Side-chain recognition of an IraD/Gp25-like domain by a helical minibinder

The surface that the binder covered on the target, an IraD/Gp25-like domain-containing protein, was built from helices, neighbouring loops and short stretches of strand. It mixed aliphatic and aromatic side chains with polar and acidic ones.

Target sequence: MTGLNDTDIRLTDAWELTRAADGDAPLCSGLDCLYQNIILEALTQPGDLFYDAAFGWGLYDFIQSEDGDLVRLEIAQRARLGLQRREVIVPESIEVEVSFSDDVFRLWCSFQFTDEESPRELNVVVSAVDVEVITV

Starting binder, 66 residues: SRELREAEADLREYLRYGRDQLTNSRKELKKSKSKKERIRLRQKIKVAKYVIPLTRQNLAAAIAAQ

This is the structural model for those sequences.
Amino acid sequence: MTGLNDTDIRLTDAWELTRAADGDAPLCSGLDCLYQNIILEALTQPGDLFYDAAFGWGLYDFIQSEDGDLVRLEIAQRARLGLQRREVIVPESIEVEVSFSDDVFRLWCSFQFTDEESPRELNVVVSAVDVEVITV
Amino acid sequence: SRELREAEADLREYLRYGRDQLTNSRKELKKSKSKKERIRLRQKIKVAKYVIPLTRQNLAAAIAAQ
Repeated sequence: MTGLNDTDIRLTDAWELTRAADGDAPLCSGLDCLYQNIILEALTQPGDLFYDAAFGWGLYDFIQSEDGDLVRLEIAQRARLGLQRREVIVPESIEVEVSFSDDVFRLWCSFQFTDEESPRELNVVVSAVDVEVITV
Repeated sequence: SRELREAEADLREYLRYGRDQLTNSRKELKKSKSKKERIRLRQKIKVAKYVIPLTRQNLAAAIAAQ
């Protein structure tokens, strides 16, 4: 093993073994990669991603926030602005709703990629302890 | 192409960063006594656990395209 890059190389080798074990593991498609990147952005607090310090909806700011119309509006605005900035999303297709139930904020988003006929959905739960994306 | 090789290099660096953040955040979580700090560290761990497999998939795609 040789220097700092040895750790990186070992992790790469583990990745190659994982791929070989899966055999037919699906490669990320263009739109599926973009969707996963949007999920990552919803989970990310700005400053946490070293290669893009502005990346993230910053929903952690609402951990332990009390319910209120202004809090719901701010959560919705962050999601809408995050989606609107992406050229691959049809701006008119963006729908965002925020509700509060069971002591958590529930953020629902629907948006359509320009190259896709059906909209995608994203559900995010902001609780007193974390920000979670709910897989549908 | 040169763009794909540059993307591969970037993706390998992102993977290292994600793994380091996961390791470091877990270590700090074991030491932390502050409720607010522990919540923040758990979120950083969650983000890292999401980033690593996504980056691995993108890296595999970039390698395969070459």

All structures and effects on binding were computed rather than measured. Each design was made from, and compared with, the best one so far, called the baseline.

Design 1. The substitution p.Val51Leu lengthened a side chain in the binder's second helix. The starting binder had no reliable pose, so no contacts could be assigned to the valine. According to the prediction, leucine made the binder far better at holding the target. Leu51 rested against target Leu40, and its extra reach probably allowed the hydrophobic surfaces to meet. This design became the baseline.

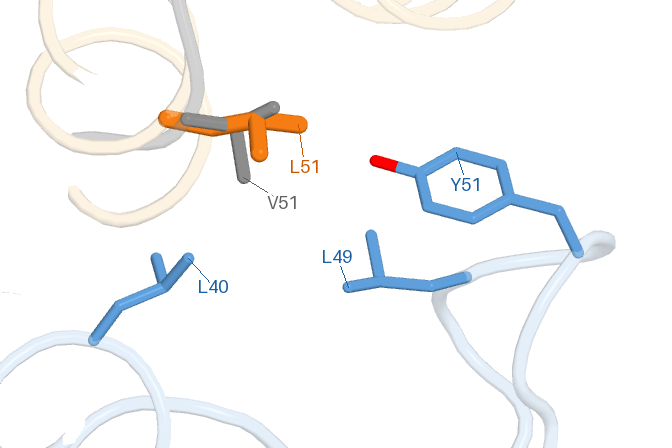
Superposed view of p.Val51Leu near target Leu40, Leu49 and Tyr51, with the old side chain gray, the new one orange and target residues blue, as in all close-ups. In every panel, a dashed line is a polar contact in that particular model; the discussion ignores those that don't recur across predictions.

Design 2. In the first helix, p.Arg19Phe replaced an arginine that had no lasting contact with the target. The variant was predicted to bind far more tightly than the baseline. Phe19 made no lasting contact either, but the binder repositioned and its Gln57 came to lie against target Leu27. The benefit was presumably indirect, and the contacts did not explain its size. The substitution was kept.

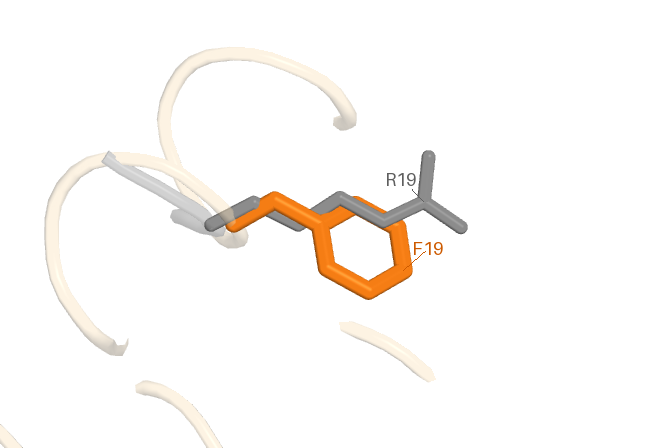
The site of p.Arg19Phe, with no target residue close enough to be drawn.

Design 3. The substitution p.Asp10Glu extended a first-helix acid that grazed target Thr7 and Ile9. The glutamate form was expected to grip the target less tightly. The pose changed, and Glu10 found no regular partner. The shorter acid may have fitted this margin better, although such faint contacts offered little explanation. Asp10 stayed.

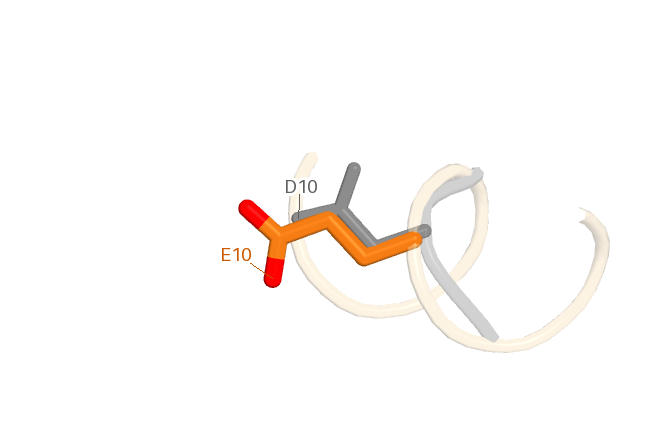
Superposed view of p.Asp10Glu, with no target residue within drawing range.

Design 4. Binder Tyr14, which lay against target Phe50 and Tyr51, was changed by p.Tyr14Arg. In the calculation, this neither helped nor hurt binding appreciably. In an adjusted pose, Arg14 still leaned on target Tyr51 and formed a hydrogen bond to the backbone of target Leu11. That bond may have offset the lost packing on Phe50. The baseline was unchanged.

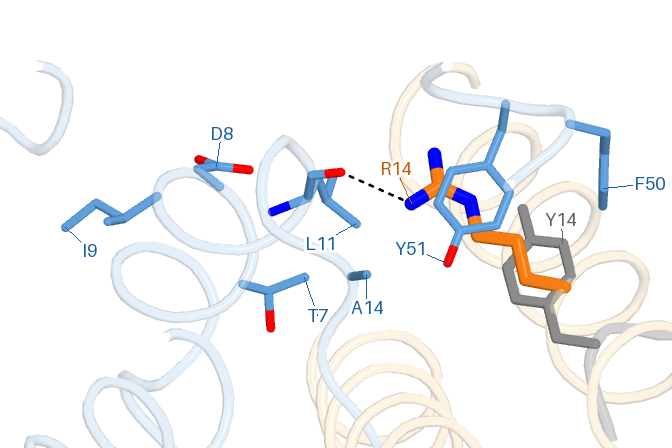
The substitution p.Tyr14Arg among target Leu11, Phe50 and Tyr51.

Design 5. This design combined p.Tyr17Phe and p.Val47Gln. Binder Tyr17 had packed against target Phe50 and hydrogen-bonded to the backbone of Asp48, while Val47, in the second helix, had touched target Leu40 and Leu43. Predicted binding improved. The binder resettled, with Phe17 still against Phe50 and Gln47 lying along target Asp48, hydrogen-bonded to both it and Thr44. Binder Gln43 also gained a hydrogen bond to Asp48. This polar network plausibly outweighed the lost contacts, but neither substitution could be credited separately. Both were carried forward.

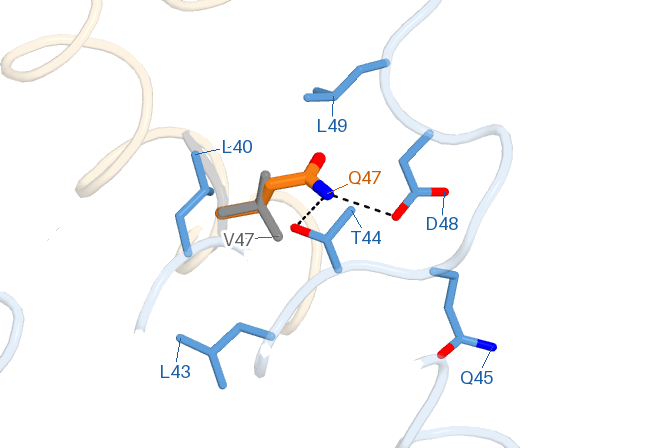
Superposed view of p.Val47Gln beside target Leu40, Leu43, Thr44 and Asp48.

Design 6. The substitution p.Lys46Arg altered a second-helix lysine that formed a salt bridge with target Asp130 and a hydrogen bond to the backbone of Val131. Compared with the baseline, it produced looser modelled binding. Arg46 preserved both interactions and also touched target Leu43, so no lost bond at this position explained the decline. The bulkier guanidinium group may have forced the accompanying change of pose. Lysine was retained.

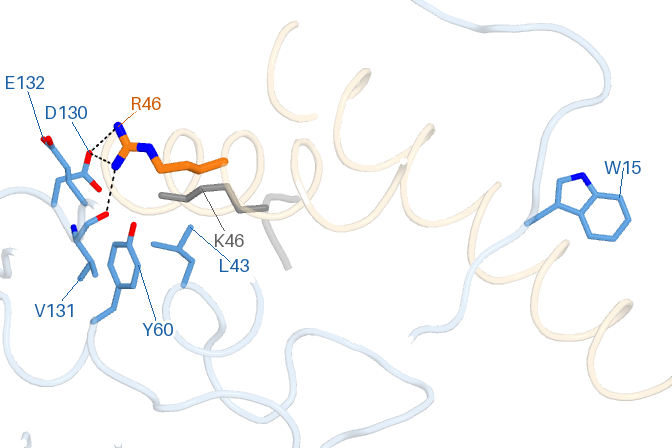
The substitution p.Lys46Arg with target Leu43, Asp130 and Val131.

Design 7. The second helix received p.Arg40His and p.Ile52Lys together. Arg40 had formed a salt bridge with target Asp48, whereas Ile52 had no consistent target partner. According to the prediction, the pair made the binder far worse at holding the target. No dependable pose emerged. Histidine, shorter and mostly neutral, was unlikely to keep the bridge, and lysine might have disturbed the binder's own packing, but their effects could not be separated. Neither was kept.

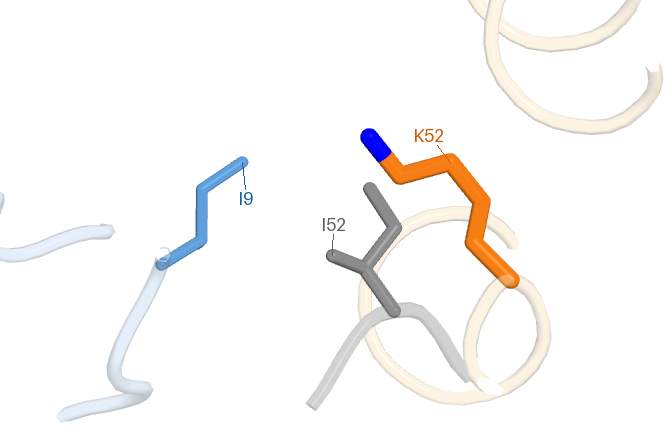
Superposed view of p.Ile52Lys near target Ile9.

Design 8. The substitution p.Phe17Ile exchanged the binder ring that rested on target Phe50 for a branched aliphatic group. Taken alone, it was expected to bind much less tightly than the baseline. The complex could no longer be modelled with confidence. Both tyrosine and phenylalanine had packed here, which suggested that target Phe50 favored a flat aromatic partner over hydrophobicity alone. Phe17 remained.

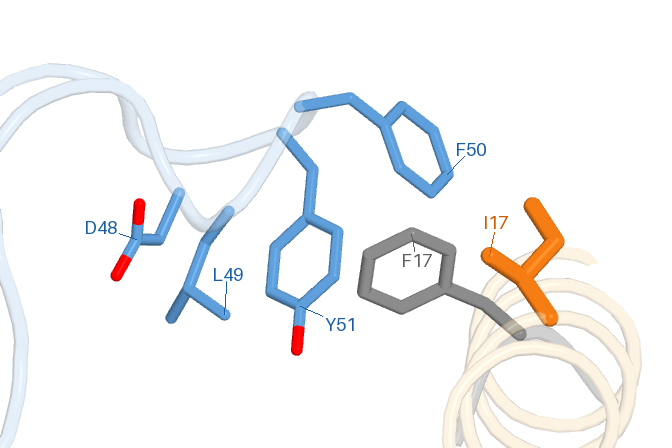
Superposed view of p.Phe17Ile beside target Asp48, Leu49, Phe50 and Tyr51.

Design 9. In the second helix, p.Arg42Thr shortened a side chain that only brushed target Val129. The threonine form gripped the target about as tightly in the model. The pose moved, and Thr42 had no persistent contact. Arginine had apparently contributed little through either its length or its charge. The substitution was not adopted.

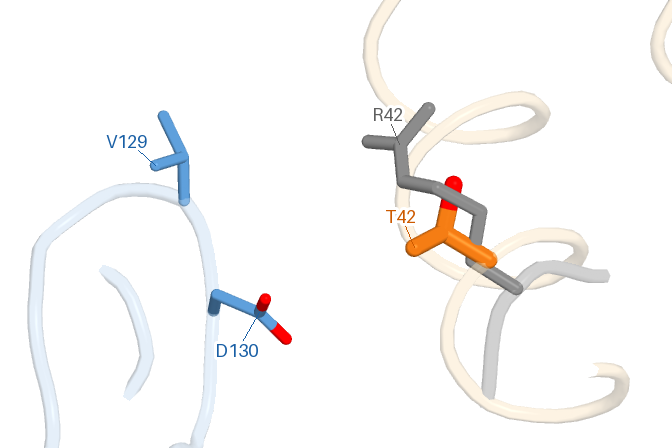
The substitution p.Arg42Thr near target Val129 and Asp130.

Design 10. The substitutions p.Tyr14Met and p.Ile39Tyr were made together. Binder Tyr14 had contacted target Phe50 and Tyr51, and Ile39, in the second helix, had packed against target Tyr60 and Val129. When binding was computed, the pair hurt it severely. No trustworthy pose remained. Because position 14 had tolerated arginine, crowding by the ring at 39 was the likelier cause, though methionine could not be cleared. The baseline stood.

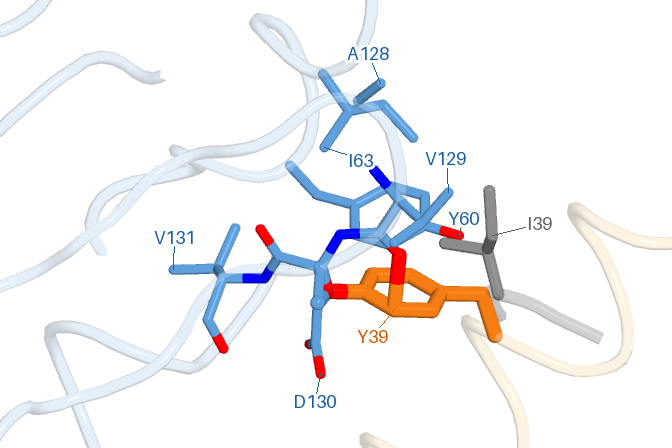
The substitution p.Ile39Tyr among target Tyr60, Ile63 and Val129.

Design 11. The substitution p.Leu51Phe enlarged the binder side chain that met target Leu40. Predicted binding worsened sharply. Phe51 reached target Leu49 and Tyr51 as well as Leu40, but the binder was displaced and its Gln43 lost a hydrogen bond to the backbone of target Leu43. The site appeared to select by size, with valine too short and phenylalanine too bulky for the neighbouring contacts to survive intact. Leu51 was retained.

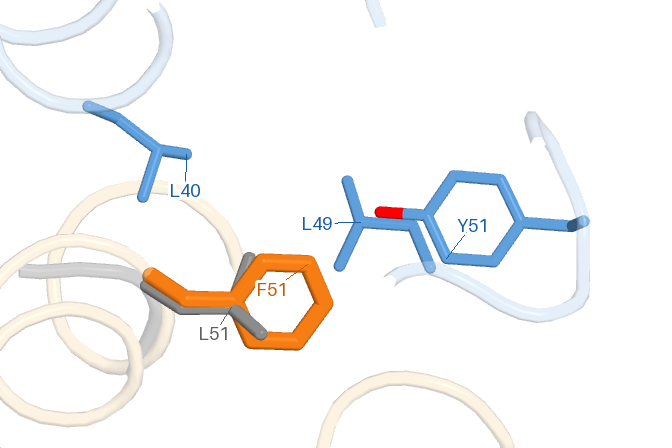
Superposed view of p.Leu51Phe against target Leu40, Leu49 and Tyr51.

Design 12. Adjacent binder residues were changed by p.Lys46Tyr and p.Gln47His. The lysine had engaged target Asp130 and the Val131 backbone, and the glutamine had hydrogen-bonded to target Thr44 and Asp48. Relative to the baseline, the pair produced far looser computed binding. The binder's placement became uncertain. Tyrosine could not supply the positive charge, and a rigid imidazole might not have reproduced the amide's bonding geometry. The share of each was unknown, and both were discarded.

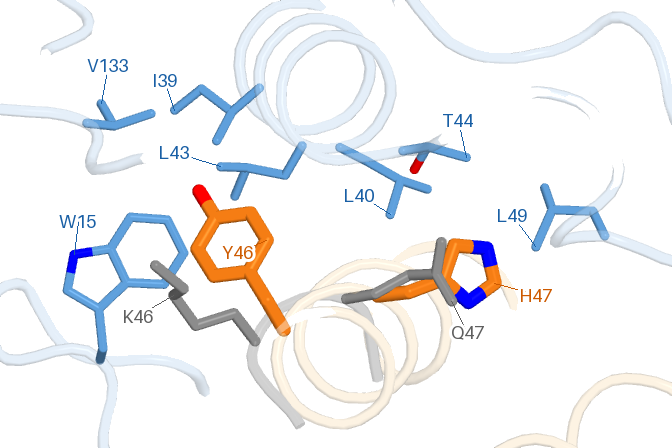
Superposed view of p.Lys46Tyr and p.Gln47His near target Trp15, Leu43 and Thr44.

Design 13. The substitution p.Ile39Leu moved the branch point of the binder side chain lying against target Tyr60 and Val129. The prediction was that leucine made the binder much worse at holding the target. No convincing pose was found. Since the two residues are isomers, this patch probably discriminated by shape, a reading also consistent with the earlier design carrying tyrosine here. Isoleucine stayed.

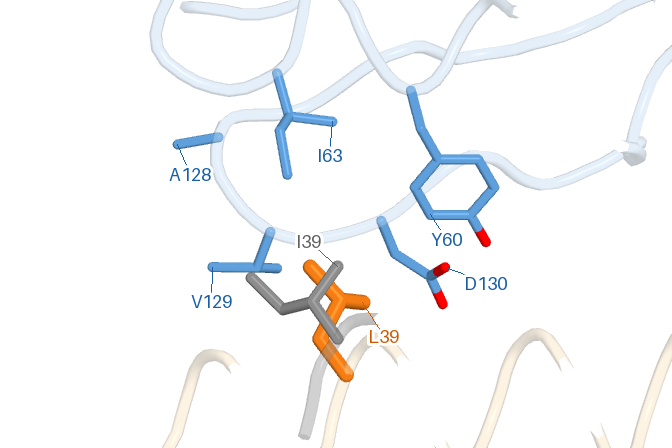
The substitution p.Ile39Leu beside target Tyr60, Ile63 and Val129.

Design 14. Late in the second helix, p.Arg56Pro replaced an arginine in marginal contact with target Leu27. By itself, it was predicted to bind far less tightly than the baseline. The model gave no reliable arrangement of the complex. Proline lacks a backbone amide hydrogen and tends to kink helices, so it probably distorted the segment presenting binder Leu54 and Gln57. It was not kept.

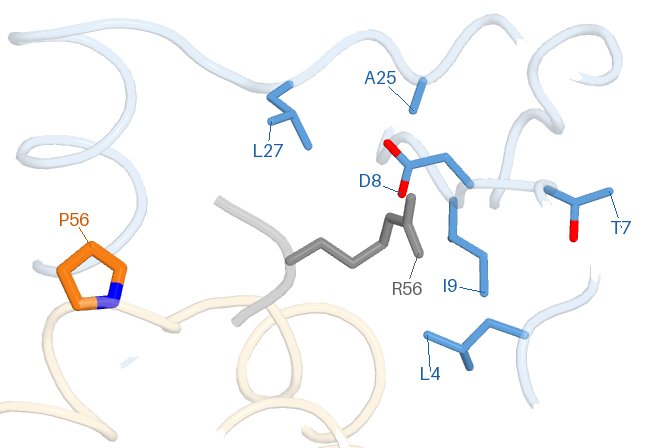
Superposed view of p.Arg56Pro near target Ala25 and Leu27.

Design 15. The substitution p.Arg40Leu removed the binder charge that paired with target Asp48. The leucine form was expected to grip the target about as tightly. Leu40 of the binder made no sustained contact, but the pose adjusted and binder Lys44 took over the salt bridge to Asp48. This apparent compensation showed that Arg40 was replaceable, and suggested that losing its bridge did not by itself explain design 7. The baseline kept arginine.

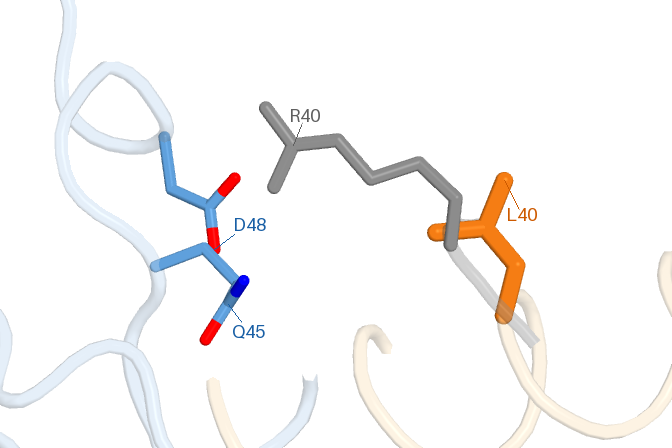
The substitution p.Arg40Leu near target Gln45 and Asp48.

Design 16. This design joined p.Phe17Met with p.Leu54His. Binder Phe17 had rested on target Phe50, and Leu54, in the second helix, had nestled against target Cys33, Gln36, Asn37 and Leu40. In the calculation, the pair greatly hurt binding. No credible pose was obtained. Methionine removed the aromatic ring, as isoleucine had, while histidine put a polar ring into a closely packed site. Either could have been responsible, and neither was adopted.

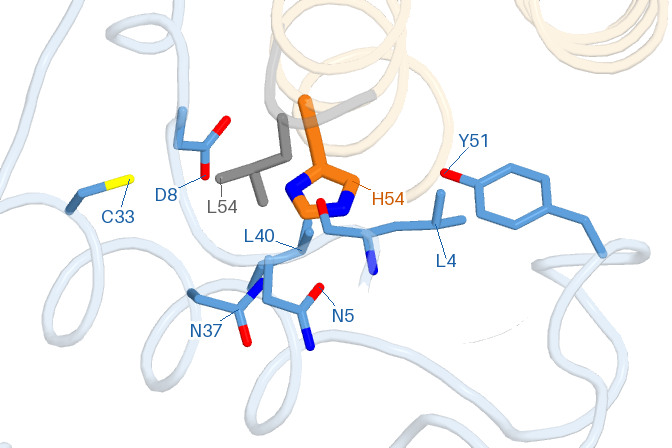
The substitution p.Leu54His among target Cys33, Asn37 and Leu40.

The best binder overall was design 5, which carried p.Tyr17Phe, p.Arg19Phe, p.Val47Gln and p.Val51Leu. It had a confidently modelled interface and was predicted to bind far better than the starting binder.

Final binder: SRELREAEADLREYLRFGFDQLTNSRKELKKSKSKKERIRLRQKIKQAKYLIPLTRQNLAAAIAAQ

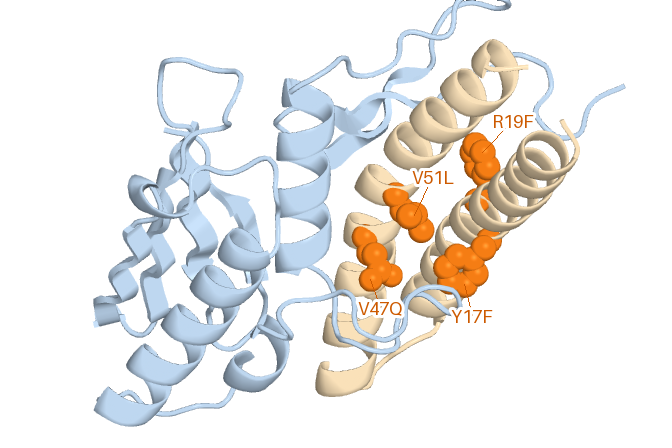
The final complex, with the target pale blue, the binder pale orange and the side chains that differ from the start as orange spheres.

The predictions favored a second helix with closely fitted side chains: Ile39 against target Tyr60 and Val129, and Leu51 against target Leu40. Binder Tyr50 and Leu54 extended the packing along the target helix, although neither was varied alone. In the first helix, the models favored an aromatic ring at 17 against target Phe50, Asp10 over glutamate, and Phe19 away from the interface.

The target's acids were best served by Lys46 at Asp130 and, at Asp48, by the amides of Gln43 and Gln47 with a nearby positive charge, from either Arg40 or Lys44. Binder positions 14, 40 and 42 each tolerated a change of chemistry. The predictions argued against proline within the second helix, a branched aliphatic residue at 17, and even conservative changes of size or shape at 39, 46 and 51.